Designing a nanobody against a DUF1128 domain-containing protein

The target is a DUF1128 domain-containing protein from Bacillaceae.

Target sequence: MDLSVKSGENVAFMLEQMQKQMQVVNSGVMKPEDYDIEQYDDLKDLHAYVMKKNHFSVRETEGIIQELSDLRKK

Starting nanobody, numbered sequentially along the chain: QVKLEESGGGSVQAGGSLRLSCAASGHISSIKVVGWFRQVPGKEREGVARINVGIGMAWYADSVRDRFTISQDNAKNTVYLQMNSLKLEDTAIYYCTLKQEPSDGRWEGFSVWGQGTQVTVSS

In silico complex, binder last:
């Protein structure tokens, strides 16, 4: 997977991977259409952070959801 | 409730550096994001830098990217803003602030504000 290519397909892929890695269900922040391509590099940095982890505390999960919420377009 | 106190402001020549501090006290477990905004007289307050205290990720306004660094010291419940390569246009009142709840926007939803600290950059 070449995430250096900015695309809506890669946005959806990154969100799906994060959702699976974190084992979250029905998260309102995992809708690809809510993210602007201008936020792509920021989302990619968050994705890299999430994919490096095998365990997520409640505090970490809340922090990641906070960042996703902050990245969504208004 | 949470209280914020800024320090570290002052006057410096262009090209110089300053380090701002924001100490939090009270119900600090509720803090999700700490940030710095600034306001030039006659203009709207603008976001400068913010840090997610739970995971340590930081975001910066484009105008300060690569010159300013936000960091946290969890043992002291303090967030710092290191300001390097200061320019005349960085002159402003700098406010520390925080979010306690999710919001739709990186620079939205800040609810508790410090008193502000003046930064003045001269040529």
């Amino acid at each position: 997977m070449d995430l250096s290519v900015k695309s809506g397909e890669n946005v959806a892929f990154m969100l799906e991977q994060m959702q699976k890695q974190m084992q979250v269900v029905n998260s309102g922040v995992m809708k690809p259409e809510d993210y602007d391509i201008e936020q792509y590099d920021d989302l990619k940095d968050l994705h890299a952070y999430v994919m490096k982890k095998n365990h997520f505390s409640v505090r970490e999960t809340e922090g990641i959801i906070q960042e996703l919420s902050d990245l969504r377009k208004k | 409730q949470v209280k914020l106190e800024e320090s570290g402001g002052g006057s410096v020549q262009a090209g110089g550096s300053l380090r701002l501090s924001c100490a939090a006290s009270g119900h600090i477990s509720s803090i999700k994001v700490v940030g710095w905004f600034r306001q030039v007289p006659g203009k709207e307050r603008e976001g400068v830098a913010r840090i997610n205290v739970g995971i340590g990720m930081a975001w910066y306004a484009d105008s300060v990217r690569d010159r300013f660094t936000i960091s946290q010291d969890n043992a002291k419940n303090t967030v710092y803003l290191q300001m390097n390569s200061l320019k005349l246009e960085d002159t402003a009142i700098y406010y520390c602030t925080l979010k306690q709840e999710p919001s739709d926007g990186r620079w939205e939803g800040f609810s508790v504000w410090g008193q502000g600290t003046q930064v003045t950059v001269s040529s």

All structures and binding effects described here come from computation rather than measurement.

Step 1. R50Y replaces the binder's CDR2 Arg50, which forms salt bridges with target Glu67 and Asp70, and G105Y replaces CDR3 Gly105, which grazes Asp70. The variant is predicted to bind far less tightly than the starting design, which remains the current lead. No reliable pose emerges. Losing a positive charge between two carboxylates is a plausible cause, but the added bulk at 105 could also contribute.

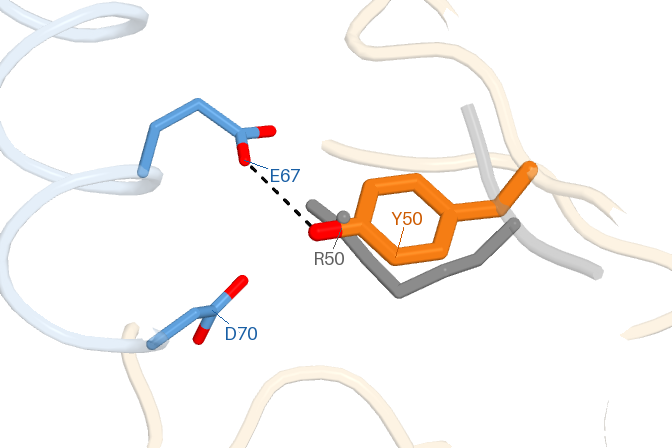
R50Y beside Glu67 and Asp70, with the old side chain gray, the new one orange and target residues blue. Throughout, dashed lines are the polar contacts of just the one model drawn; the description keeps to bonds found in a majority of the models.

Step 2. V33L lengthens CDR1 Val33, which rests against target Gln66. N52D alters CDR2 Asn52, which contacts Gly63 and Glu67, hydrogen-bonding to the former's backbone and to the latter. The predicted grip on the target loosens, and the binding geometry is uncertain. Aspartate probably suits this site poorly, since it lacks a side-chain hydrogen-bond donor and brings negative charge toward Glu67, though its effect is not separated from leucine's.

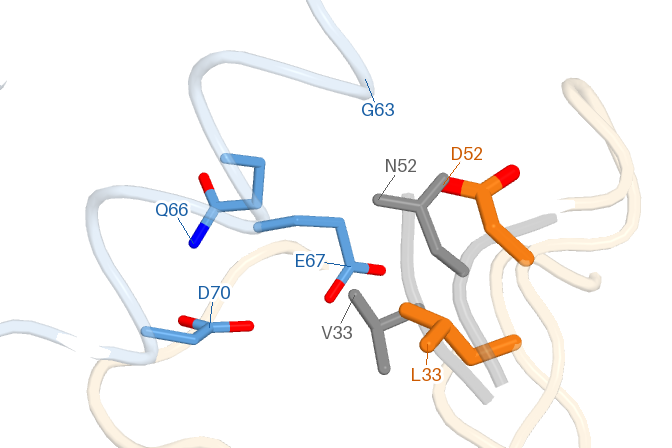
N52D and V33L with target Gly63, Gln66, Glu67 and Asp70.

Step 3. G105F alone puts a ring on the binder glycine that skims target Asp70. As a result, predicted affinity is lost, and no dependable pose is found. The loop may need glycine's flexibility or lack room for a ring, which could also explain part of step 1.

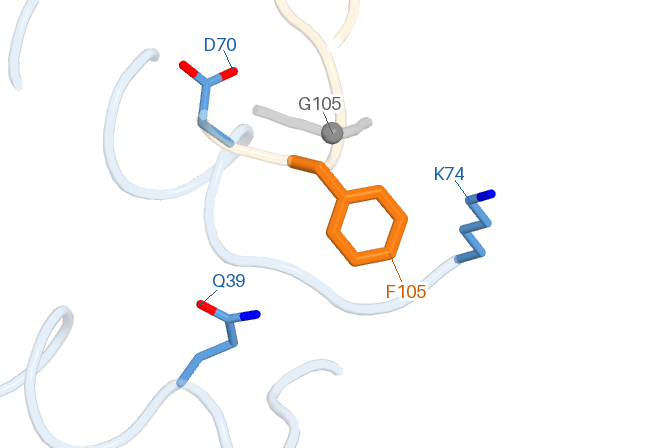
G105F with target Gln39, Asp70 and Lys74.

Step 4. V33I enlarges the binder valine on target Gln66, while N52S shortens the asparagine linking Gly63 and Glu67. The variant is dropped, with weaker predicted binding. Its placement is unresolved. Serine may be too short to reach both partners, or isoleucine may crowd Gln66.

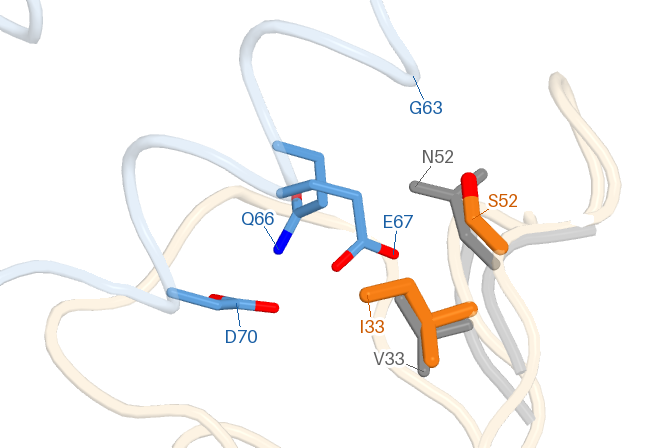
N52S and V33I with target Gly63, Gln66, Glu67 and Asp70.

Step 5. N52Y places a ring where the binder's Asn52 meets target Gly63 and Glu67, and K99H replaces CDR3 Lys99, which is salt-bridged to Asp70. Predicted binding deteriorates sharply, leaving no trustworthy pose. Both replacements are suspect: tyrosine is bulky for a site against the target's helix backbone, and histidine is shorter than lysine and mostly uncharged.

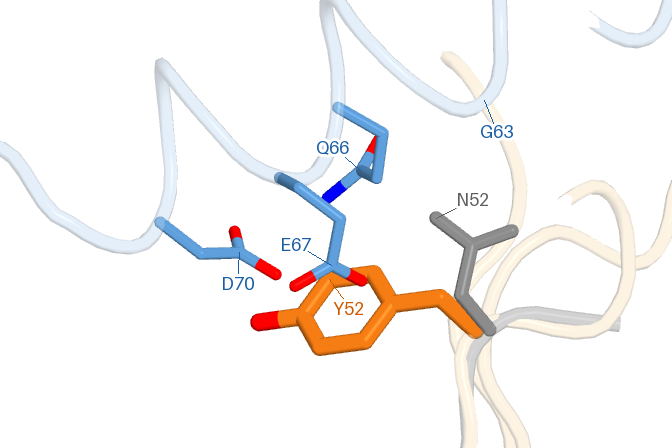
N52Y, with the variant laid onto the earlier design's pose, beside target Gly63, Gln66, Glu67 and Asp70.

Step 6. The binder is changed by S103Y, at a CDR3 serine that hydrogen-bonds to target Asp70 and, through its backbone, to Ser69. What follows for predicted binding is no net effect, so serine stays. Tyrosine only brushes Gln66, Ser69, Asp70 and Lys74. However, binder Asp104 now leans on Arg72 and Gly105 forms a backbone hydrogen bond with Ser69, which may offset the lost bonds.

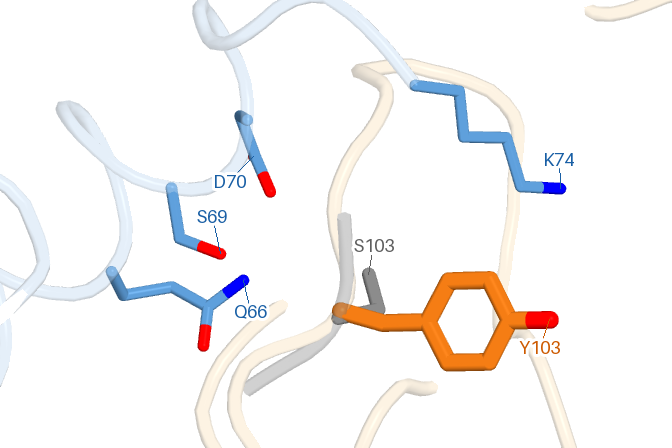
S103Y with target Gln66, Ser69, Asp70 and Lys74.

Step 7. N52F removes the binder amide bonded to target Gly63 and Glu67, and S103F replaces the serine bonded to Ser69 and Asp70. The modelled complex is much less tight than the current lead's, and its arrangement is unclear. Because position 103 tolerated tyrosine, suspicion falls mainly on Phe52, although neither phenylalanine is tested alone.

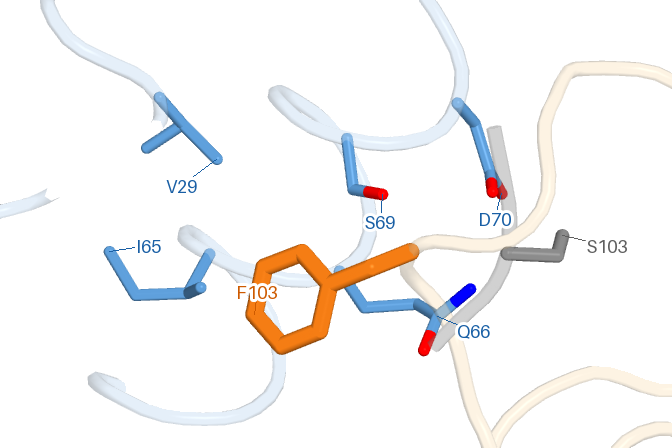
S103F, with the variant laid onto the earlier design's pose, beside target Val29, Ile65, Gln66, Ser69 and Asp70.

Step 8. E108D shortens CDR3 Glu108, which forms a salt bridge with target Lys74. The computed grip neither tightens nor loosens, and glutamate is retained. Asp108 makes no lasting contact with the target, so this bridge to the last residue of the chain probably contributes little.

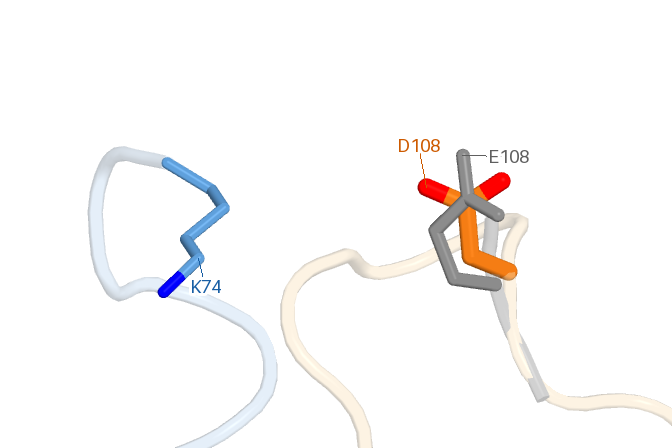
E108D with target Lys74.

Step 9. K99H, now on its own, replaces the binder lysine paired with target Asp70. Predicted affinity falls as a result, and the variant cannot be placed with confidence. This suggests that Asp70 needs a long, positively charged partner, and that the same replacement accounts for some of the loss in step 5.

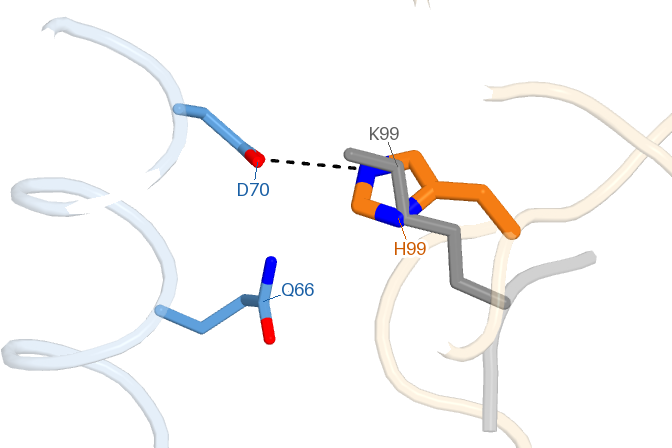
K99H with target Gln66 and Asp70.

Step 10. K32H replaces CDR1 Lys32, which is salt-bridged to target Glu62, and D104R reverses the charge of CDR3 Asp104, which lightly touches Arg72 and Lys74. This variant is a keeper: it is predicted to bind better and becomes the current lead. His32 lies against Glu62 and Gln66. Arg104 forms a salt bridge with Asp34, lies along Arg72, Lys73 and Lys74, and hydrogen-bonds to the Lys73 backbone. These gains apparently outweigh the like charge of nearby Arg72 and the loss of both the Glu62 bridge and binder Ser103's bond to Asp70. The credit belongs to the pair.

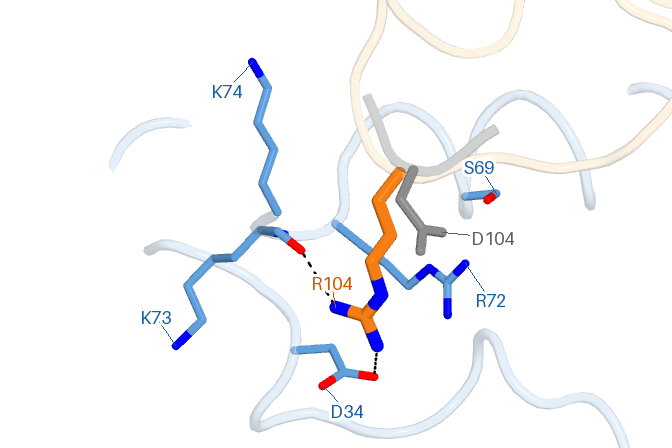
D104R with target Asp34, Ser69, Arg72, Lys73 and Lys74.

Step 11. I31L alters CDR1 Ile31, which has no steady target contact, and I55T shrinks CDR2 Ile55, which nestles against target Tyr49, Glu60, Gly63 and Ile64. Computed binding deteriorates, and the current lead stands. Leu31 reaches Glu62, but Thr55 keeps only Gly63 and Ile64. The likelier cause is that small, polar threonine covers less of this partly hydrophobic patch.

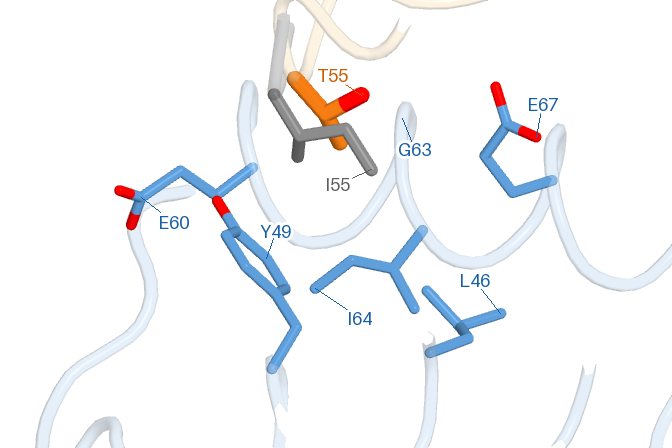
I55T with target Leu46, Tyr49, Glu60, Gly63, Ile64 and Glu67.

Step 12. The binder is changed by G54H, at a CDR2 glycine grazing target Arg59 and Glu60, and by R104E, at the arginine spanning Asp34 and the 72–74 loop. The predicted consequence is impairment, so neither is kept. His54 contacts Arg59 and Gly63. Glu104 forms a salt bridge with Arg72 but gives up Asp34, Lys73 and Lys74. One favorable charge pair may be a poor trade for that wider reach, though histidine could share the blame.

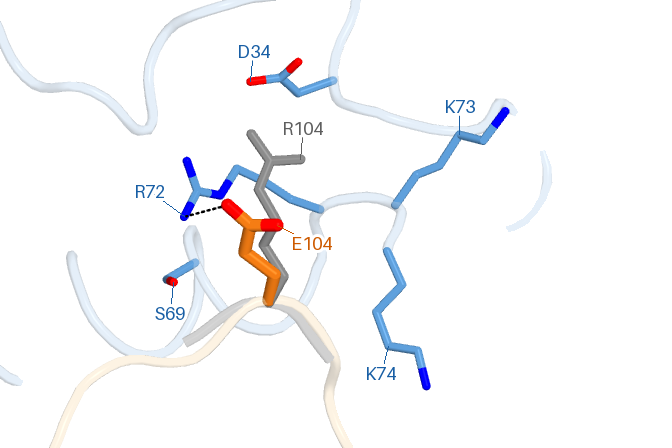
R104E with target Asp34, Ser69, Arg72, Lys73 and Lys74.

Step 13. V33P replaces the binder valine on target Gln66, and N52D again converts the amide at Gly63 and Glu67 to an acid. The complex is predicted to be far less tight than the current lead's, with no convincing pose. The drop is larger than in step 2, hinting that proline distorts CDR1 on top of any repulsion from Asp52, although the parent designs differ.

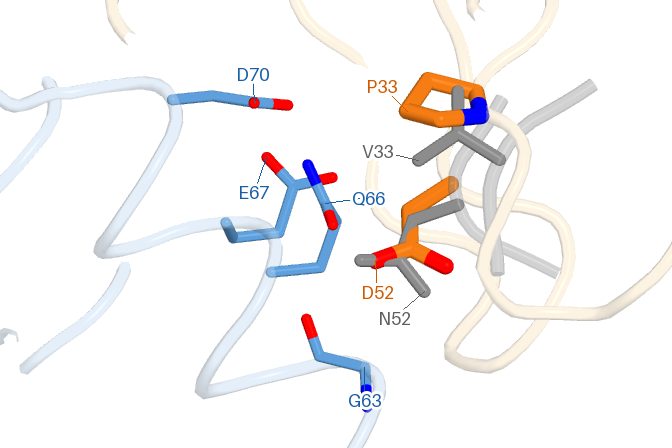
N52D and V33P with target Gly63, Gln66, Glu67 and Asp70.

Step 14. G54L alone adds a side chain to the binder glycine near target Arg59 and Glu60. The predicted grip tightens greatly, and this variant becomes the current lead. Leu54 settles against Glu62 and Gly63. Binder His32 gains a hydrogen bond to Gln66, while Asn52 stops packing against Gly63 but keeps its hydrogen bonds. Since Gly63 has no side chain, it probably leaves a hollow on the helix that leucine can fill.

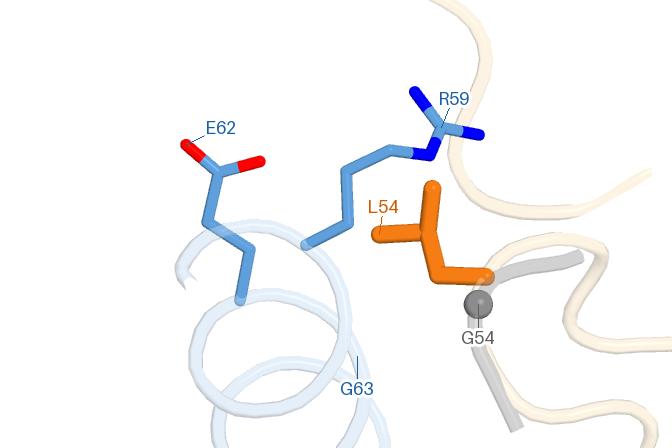
G54L with target Arg59, Glu62 and Gly63.

Step 15. H32F replaces the binder histidine that both touches and hydrogen-bonds to target Gln66. As a result, a great deal of predicted affinity is lost, and histidine stays. Phe32 still touches Gln66, and binder Trp59 gains packing against Glu67, but the hydrogen bond is gone. A ring alone seems insufficient on this polar surface.

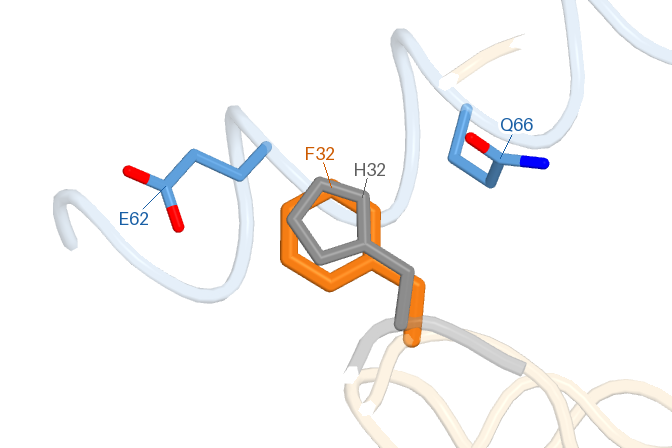
H32F with target Glu62 and Gln66.

Step 16. K99Y replaces the binder lysine that neutralizes target Asp70. The variant is discarded, as it is predicted to bind far worse. Tyr99 contacts Gln66 and Asp70 and hydrogen-bonds to the latter. Elsewhere, binder Val33 leaves Gln66 and Met57 leaves Glu67, while Met57 and Trp59 meet Asp45 and the Val53 backbone bonds to Arg59. As with histidine, a neutral ring appears unable to stand in for the charge, and here it may also shift the interface.

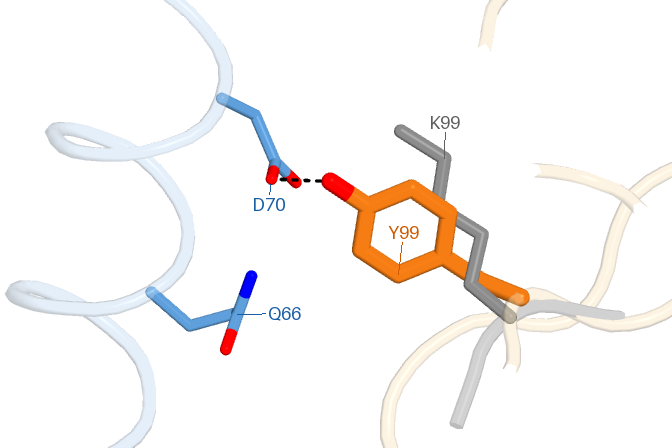
K99Y, with the old binder laid onto the new pose, beside target Gln66 and Asp70.

Step 17. R104P replaces the binder arginine that bonds to target Asp34 and the Lys73 backbone and lies along Arg72 and Lys74. Predicted binding deteriorates, so arginine is retained. Pro104 still touches Arg72 and Lys74 but makes neither polar link. This suggests that those links matter, though proline may also constrain the loop.

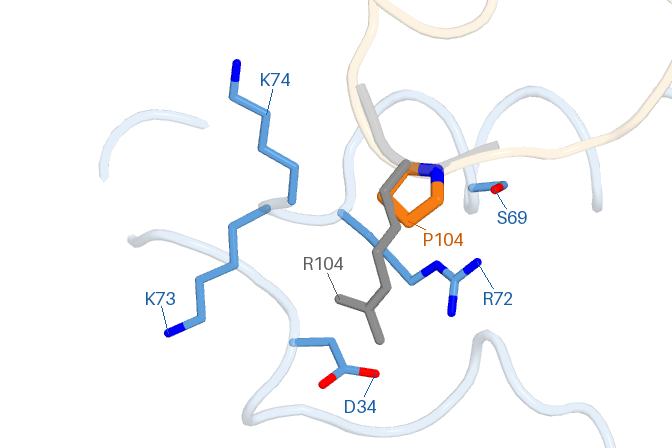
R104P with target Asp34, Ser69, Arg72, Lys73 and Lys74.

The best design overall comes from step 14. It carries K32H, G54L and D104R, has a confidently modelled interface, and is predicted to bind far better than the starting nanobody.

Final sequence: QVKLEESGGGSVQAGGSLRLSCAASGHISSIHVVGWFRQVPGKEREGVARINVLIGMAWYADSVRDRFTISQDNAKNTVYLQMNSLKLEDTAIYYCTLKQEPSRGRWEGFSVWGQGTQVTVSS

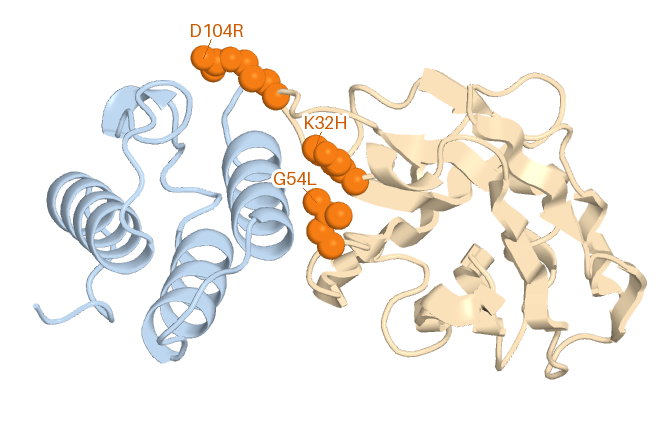
The final complex, with the target pale blue, the binder pale orange and the side chains that differ from the start as orange spheres.

Against this target, the predictions favor positive charges facing its acidic residues: binder Lys99 at Asp70, Arg104 at Asp34 and, less directly supported, Arg50 at Glu67 and Asp70. They also favor aliphatic side chains around target Gly63, namely Leu54 and probably Ile55, and a hydrogen-bonding residue, His32, at Gln66. Binder Asn52 and Val33 look worth preserving, since every variant altering them fares worse, although neither is changed alone. Met57, Trp59 and Arg106 cover the target's neighboring helix from Asp42 to Tyr49 but are untested. Positions 103 and 108 each accept a replacement without predicted benefit.

The predictions argue against neutral rings at 99, phenylalanine at 32, bulk at Gly105, proline at 104, and probably acids at 52 or 104. On this largely charged surface, they favor adding nonpolar contact where there is room while keeping the central salt bridges and hydrogen bonds intact.